Client: The target is flagellar rod protein FlaI from Vibrio sp. 10N.286.49.B3, or possibly one domain of it: MDELNQLRDLDHQLMTKLHQSEINSEEISVLVDTREQRLNSILSKLAQDPSLKSCPQWHEAVVRTKTLLELMESETQRAGQALVKYRHGNKSVQQYKKFL

The starting minibinder is: MEEEEEEEERRIIREAIREYRRLWRRFRRRQRRLLRLIMRILDSDGGGSSPEEVEFLLAFLRAERGFFNLDFLLVHNRIIHHHH

Modelled complex:
């Protein structure tokens, strides 16, 4: 399915951006919005034709999504550690955490 | 002088809360839409989906939460560095 190839290309762009030393949140947000649009279309087609689950590109997308999750968790931990170091001297950060 | 710093700190907090709420609402919309699609897929299988197939679909839900968590921390760090 051509949309799965588009998702693959998008996910590779995401992985590239997530490996940068300074991650640009606006670039990530745009790529994630586009990823949602592709995924919604793919899942809608899958609901209409379940035989698409046997496509190798579908299994690749699942594995790649798990890899993206691991990368995001690593980057989230790194960003959280930077925030913890900052917050020892800044009361406003503690109030912000109430919404987590 | 301390009053100006406290007022600036309050502005930073208000901005951060607004951005967090915006990201949260967007995440909730994505999560609801994705869950509806997953439920439609599971219904179209007539209850024949394997646990492996269900786990595959749930991976996309987990990734959406991961994107939200990262996006929130990146926006928060940007707001702090912009004002400091």

Consultant: All structures and binding effects discussed here are computed, not measured.

Client: The first step is p.Ala59Ile, in the binder's second helix. What happens?

Consultant: Predicted binding is greatly improved, making this design the incumbent. Alanine reaches only target Lys66, while isoleucine also meets Thr65. The larger hydrophobic side chain probably fills space there, outweighing binder Leu34's lost contact with target Leu39 and Leu43.

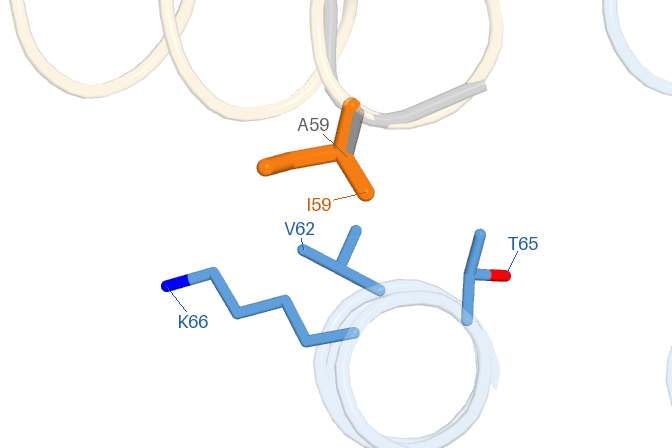
Binder p.Ala59Ile beside target Val62, Thr65 and Lys66, with the old side chain gray, the new one orange and target residues blue. Dashes in these pictures mark polar contacts in a single prediction; the discussion ignores those that don't recur across predictions.

Client: What about p.Leu37Arg with p.Phe60Leu?

Consultant: The pair is expected to hurt badly, so the incumbent stays. Binder Leu37 lies against target Asn40, Leu43 and Ser44, and binder Phe60 against Leu39, Trp58, Val62 and Thr65. The variant cannot be placed reliably, but adding charge and removing a ring may disrupt this largely hydrophobic patch.

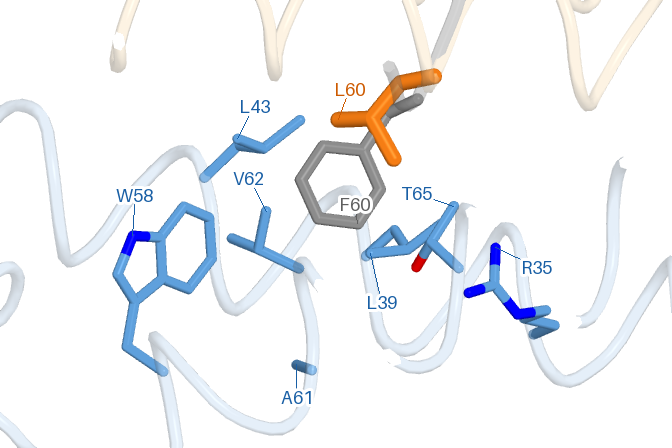
Binder p.Phe60Leu near target Leu39, Trp58, Val62 and Thr65.

Client: And p.Leu37Glu with p.Phe67Ile?

Consultant: This is predicted to bind far worse and is dropped. Binder Phe67 nestles among target Leu14, Val32, Arg35, Leu68 and Met72, a pocket isoleucine may underfill. Position 37 may also tolerate neither charge, though paired replacements and an uncertain binding geometry leave the cause open.

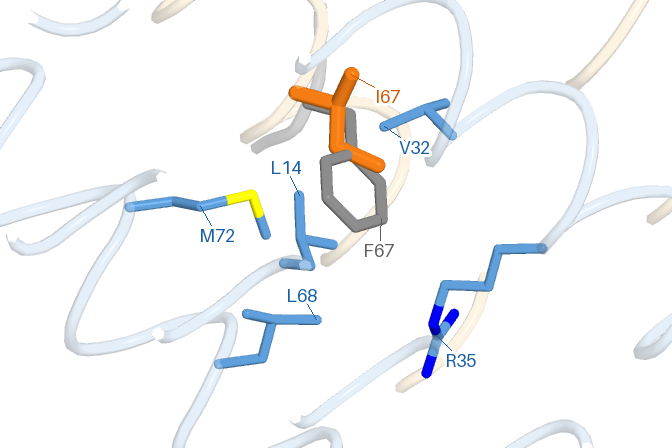
Binder p.Phe67Ile among target Leu14, Val32, Arg35, Leu68 and Met72.

Client: How do p.His76Ala and p.His84Asn fare?

Consultant: Together they are predicted to be helpful, and both enter the incumbent. Ala76 keeps histidine's contact with target Leu83 but loses Tyr96, while binder Asn77 gains contact with Leu83. At the binder's tip, Asn84 grazes target Tyr86, where the incumbent's histidine has no stable contact. A smaller residue 76 may let the helix settle closer, but neither replacement is isolated.

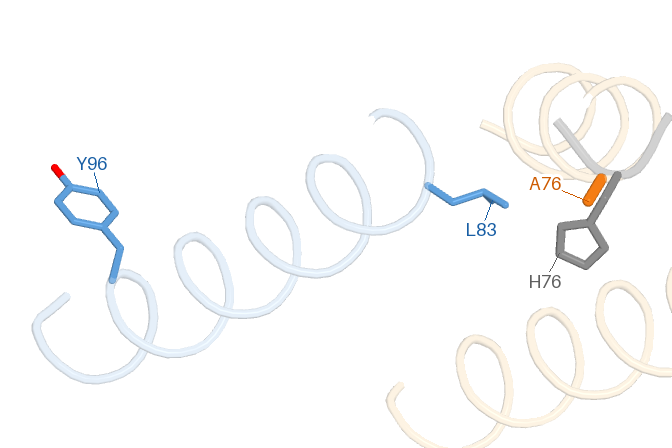
Binder p.His76Ala near target Leu83 and Tyr96.

Client: Next are p.Ile59Thr and p.Leu70Val.

Consultant: Predicted binding is sharply reduced, and neither is kept. Threonine puts a smaller, polar group beside target Thr65 and Lys66, while valine shortens the side chain resting on target Met72 and Glu75. Lost hydrophobic coverage is plausible, but there is no dependable model of this complex.

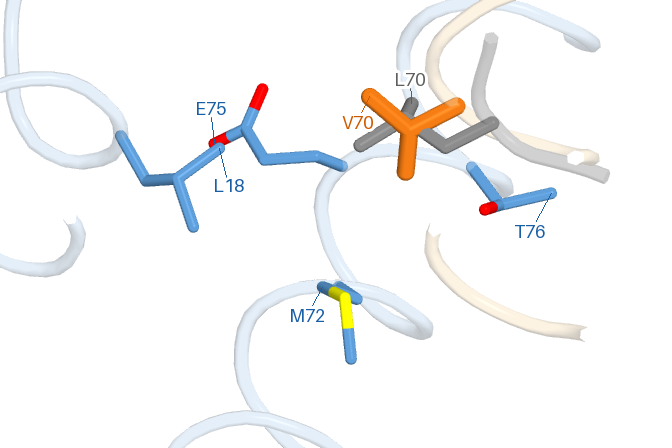
Binder p.Leu70Val near target Met72, Glu75 and Thr76.

Client: What comes of p.Leu57Val, p.Phe60Trp and p.Asn69Gln?

Consultant: They are predicted to be very harmful, so the incumbent stands. Val57 loses leucine's contact with target Trp58. Trp60 meets target Arg35 and Leu39 but abandons Trp58, Val62 and Thr65, while residue 69 still only brushes target Thr76. The binder shifts, perhaps because tryptophan is too bulky, and new salt bridges to target Glu26 apparently cannot compensate.

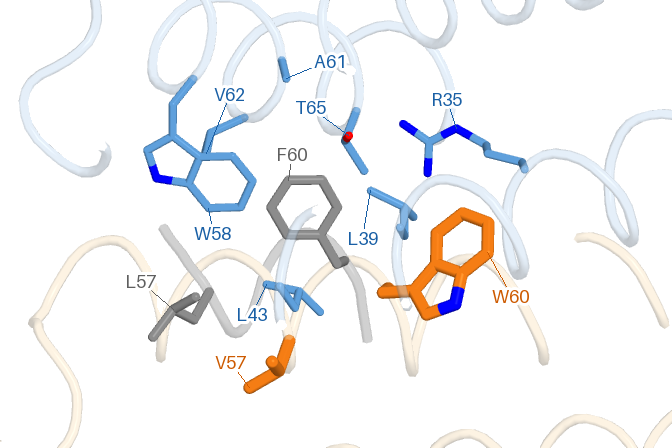
Binder p.Phe60Trp and p.Leu57Val near target Arg35, Leu39, Trp58, Val62 and Thr65.

Client: Consider p.Leu34Phe, p.Ile41Thr and p.Asn77Val.

Consultant: That set is expected to hurt considerably and is discarded. Phe34 loses leucine's faint contact with target Leu39 and Leu43. Ile41 covers target Leu43, Leu46 and Ala47, whereas threonine merely skims Leu43. Val77 touches target Ala79 and Leu83 but gives up asparagine's hydrogen bond to the Ala79 backbone. Weaker hydrophobic packing along the binder's first helix may be responsible.

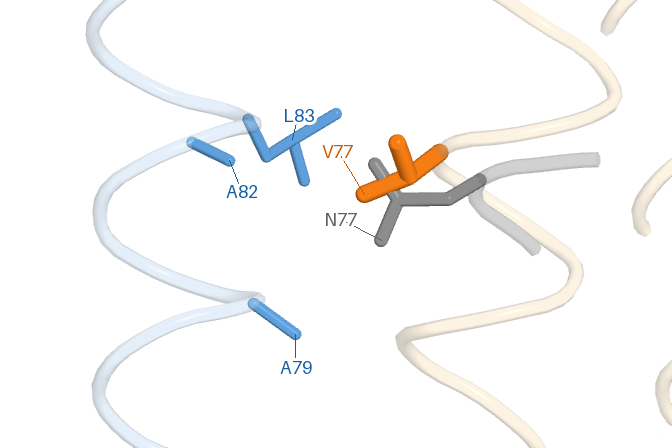
Binder p.Asn77Val near target Ala79, Ala82 and Leu83.

Client: And p.Arg30Asn, p.Gly66Met and p.Leu73Asn?

Consultant: The design is predicted to bind much worse and is set aside. Asn30 trades arginine's salt bridges to target Asp33 and Glu36 for a hydrogen bond to Glu36. Asn73 swaps leucine's packing against target Thr76 and Ala79 for a hydrogen bond to the Thr76 backbone. Met66 adds contact with target Leu69, Met72 and Glu73, where glycine offers little. The lost charge pairing and hydrophobic contact may outweigh that gain.

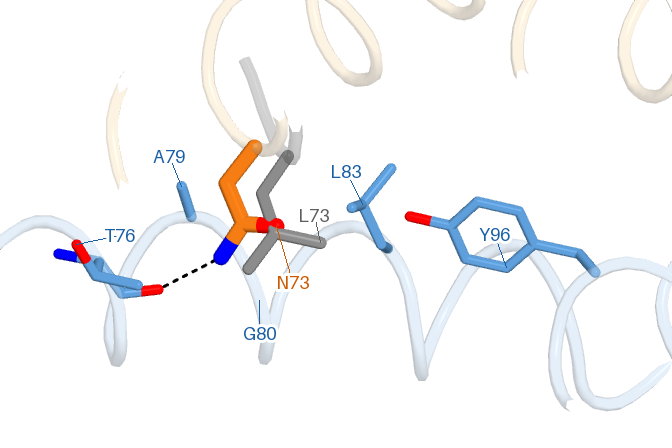
Binder p.Leu73Asn near target Thr76 and Ala79.

Client: What about p.Ile41Val, p.Phe67Leu and p.Leu70Phe?

Consultant: Predicted binding is heavily reduced, leaving the incumbent in place. Valine trims the side chain facing target Leu43, Leu46 and Ala47. Binder positions 67 and 70 both adjoin target Met72, and moving the ring between them may empty one site and crowd the other. With no trustworthy placement, that remains conjecture.

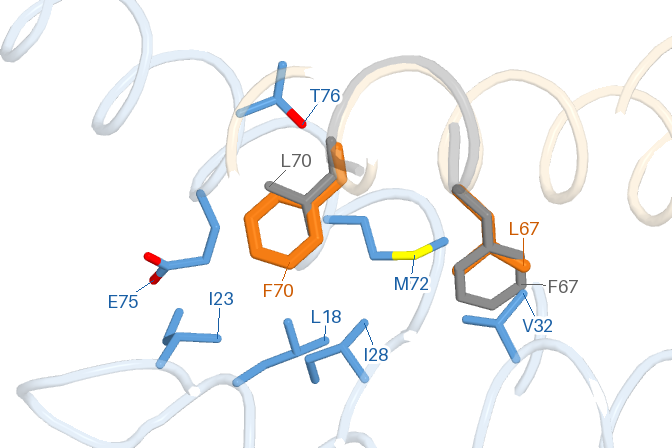
Binder p.Leu70Phe and p.Phe67Leu near target Val32, Met72 and Glu75.

Client: Now p.Ile41Val comes with p.Asp71Leu and p.Asn77Leu.

Consultant: This combination is expected to help and becomes the incumbent. Val41 retains target Leu43, Leu46 and Ala47, suggesting that threonine's earlier loss of contact could reflect polarity rather than size. Leu71 lies against target Ser25, Ile28 and Ser29, whereas aspartate only grazes Ser25. Leu77 gives up the backbone hydrogen bond but spans target Ala79, Ala82 and Leu83. Broader hydrophobic coverage probably contributes, and binder Arg26 also gains a salt bridge to target Asp33.

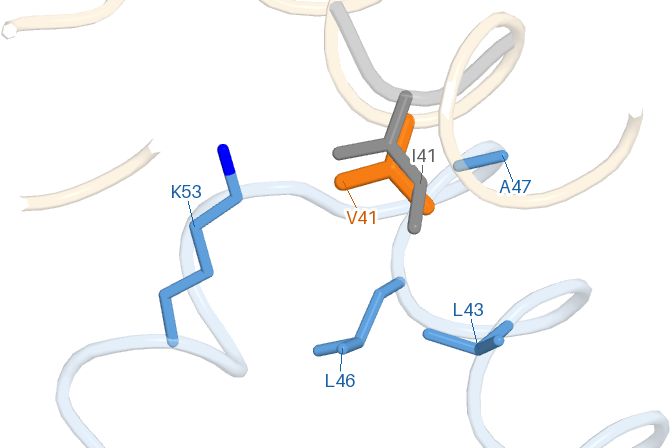
Binder p.Ile41Val near target Leu43, Leu46 and Ala47.

Client: What does p.Ile80Val do alone?

Consultant: Predicted binding is essentially unchanged, so the incumbent keeps isoleucine. Both side chains rest on target Tyr86, and the extra carbon seems unnecessary.

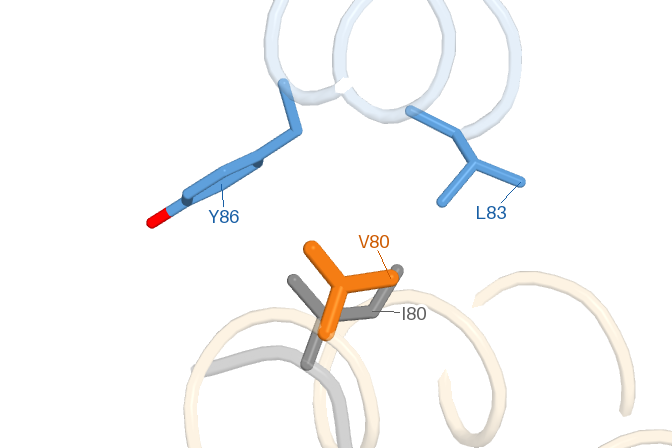
Binder p.Ile80Val near target Leu83 and Tyr86.

Client: And p.Ile17Arg, in the binder's first helix?

Consultant: It is predicted to be harmless, but is not adopted. Neither residue makes lasting contact with the target here, which probably explains why the charge is tolerated.

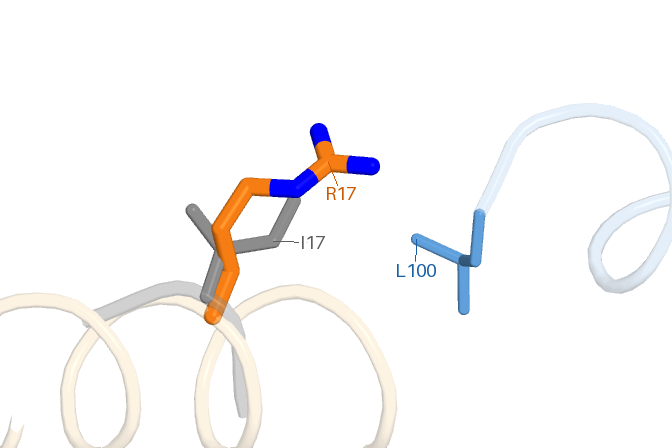
Binder p.Ile17Arg with target Leu100.

Client: How about p.Phe60Leu with p.Leu71Gln?

Consultant: Predicted binding is reduced, and the incumbent remains. Leu60 keeps target Leu39 and Thr65 and gains Leu43, but loses Trp58 and Val62. Gln71 only brushes target Ile28, Ser29 and Val32, replacing leucine's firmer contact. Either the missing ring or the added polarity could matter.

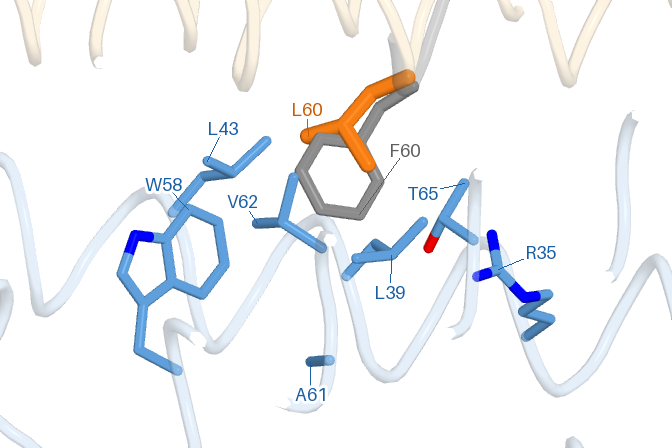
Binder p.Phe60Leu near target Leu39, Leu43, Trp58, Val62 and Thr65.

Client: What happens with p.Asp45Ser?

Consultant: The predicted effect is neutral, so aspartate stays. Its salt bridge to target Lys53 becomes a hydrogen bond from serine, suggesting that charge is dispensable here.

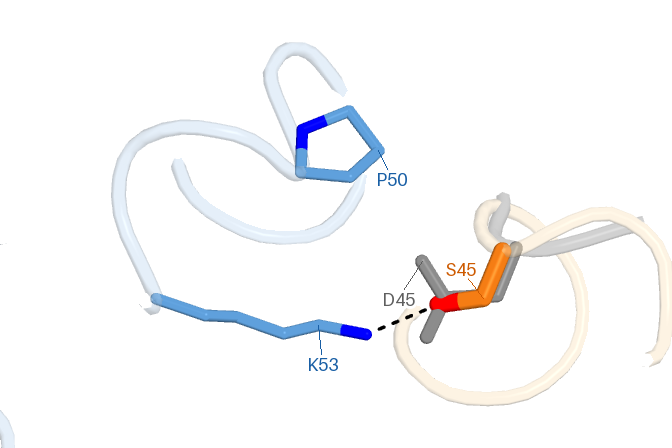
Binder p.Asp45Ser near target Pro50 and Lys53.

Client: And p.Met1Glu, p.Glu5Thr and p.Glu8Trp?

Consultant: Predicted binding is about the same, and none is retained. Binder positions 1 and 5 remain unengaged. Trp8 reaches target Asn90, unlike glutamate, and binder Ile13 and Ile17 meet target Gln95 and Phe99. These extra contacts near the target's C-terminus seem to add little.

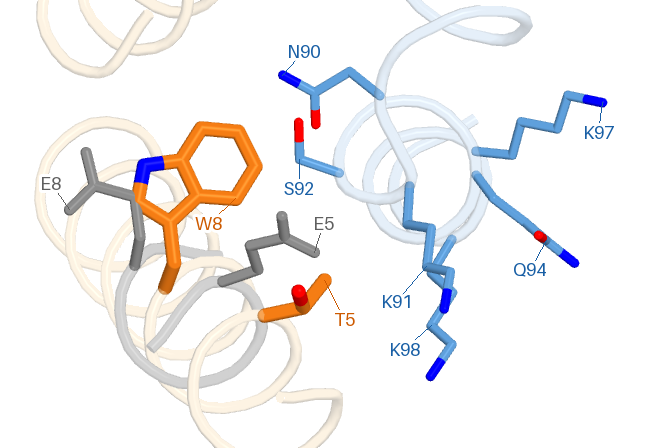
Binder p.Glu8Trp and p.Glu5Thr with target Asn90, Lys91 and Ser92.

Client: What of p.Arg26Lys, p.Arg33Lys and p.Ala76Leu?

Consultant: They are expected to make little difference, so the incumbent holds. Lys26 preserves the salt bridge to target Asp33. Lys33 still touches target Asn40 but loses the bridge to Glu36, perhaps tolerable because binder Arg30 also pairs there. Leu76 meets target Leu83 just as alanine does, so small size is apparently not required.

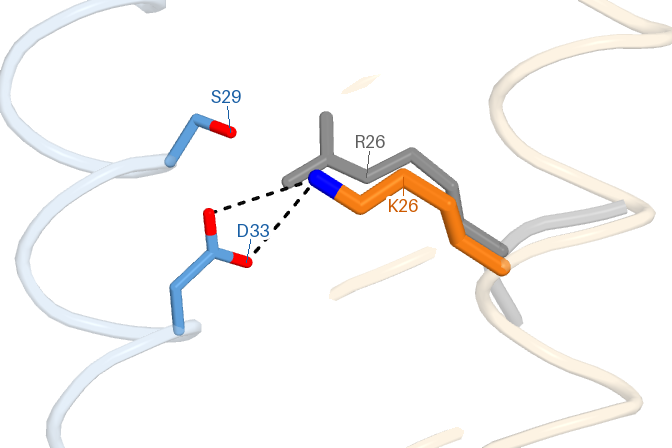
Binder p.Arg26Lys near target Ser29 and Asp33.

Client: Which design is best overall?

Consultant: The incumbent from step ten, carrying p.Ile41Val, p.Ala59Ile, p.Asp71Leu, p.His76Ala, p.Asn77Leu and p.His84Asn. It is predicted to bind far better than the start, with a confidently modelled interface.

Its sequence is: MEEEEEEEERRIIREAIREYRRLWRRFRRRQRRLLRLIMRVLDSDGGGSSPEEVEFLLIFLRAERGFFNLLFLLVALRIIHHHN

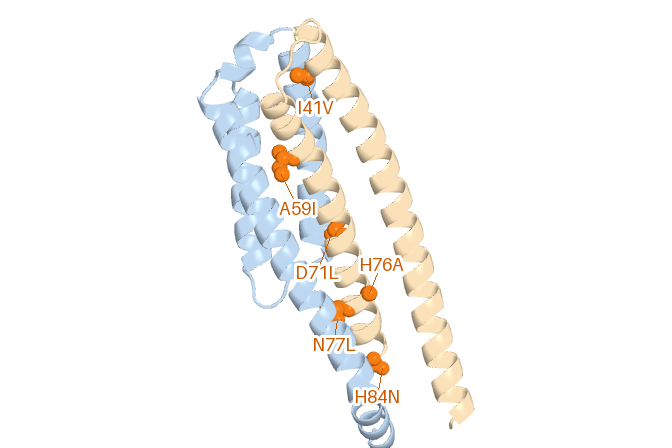
The whole final complex, with the target pale blue, the binder pale orange and side chains differing from the start as orange spheres.

Client: What does this target want from a binder?

Consultant: The predictions favor a long hydrophobic face on the binder's second helix. The clearest single gain is isoleucine at 59, against target Thr65 and Lys66. They also favor phenylalanine at 60, by target Leu39, Trp58 and Val62, and at 67, by target Leu14, Val32 and Met72. Leucines at binder positions 57, 70, 71, 73 and 77 extend that face from target Trp58 to Ile28, Met72 and Leu83.

On the first helix, they favor Leu37 and valine or isoleucine at 41 around target Leu43, with Arg30 facing the acidic Asp33 and Glu36. Binder positions 17, 45 and 80 tolerate the replacements tried, and 76 appears to accept alanine or leucine.

The predictions disfavor designs that put polar or charged side chains at binder positions 37, 41, 59, 71 or 73, remove the charge at 30, or resize residues 60, 67 or 70. Those warnings come from combined replacements, so each position's share is uncertain.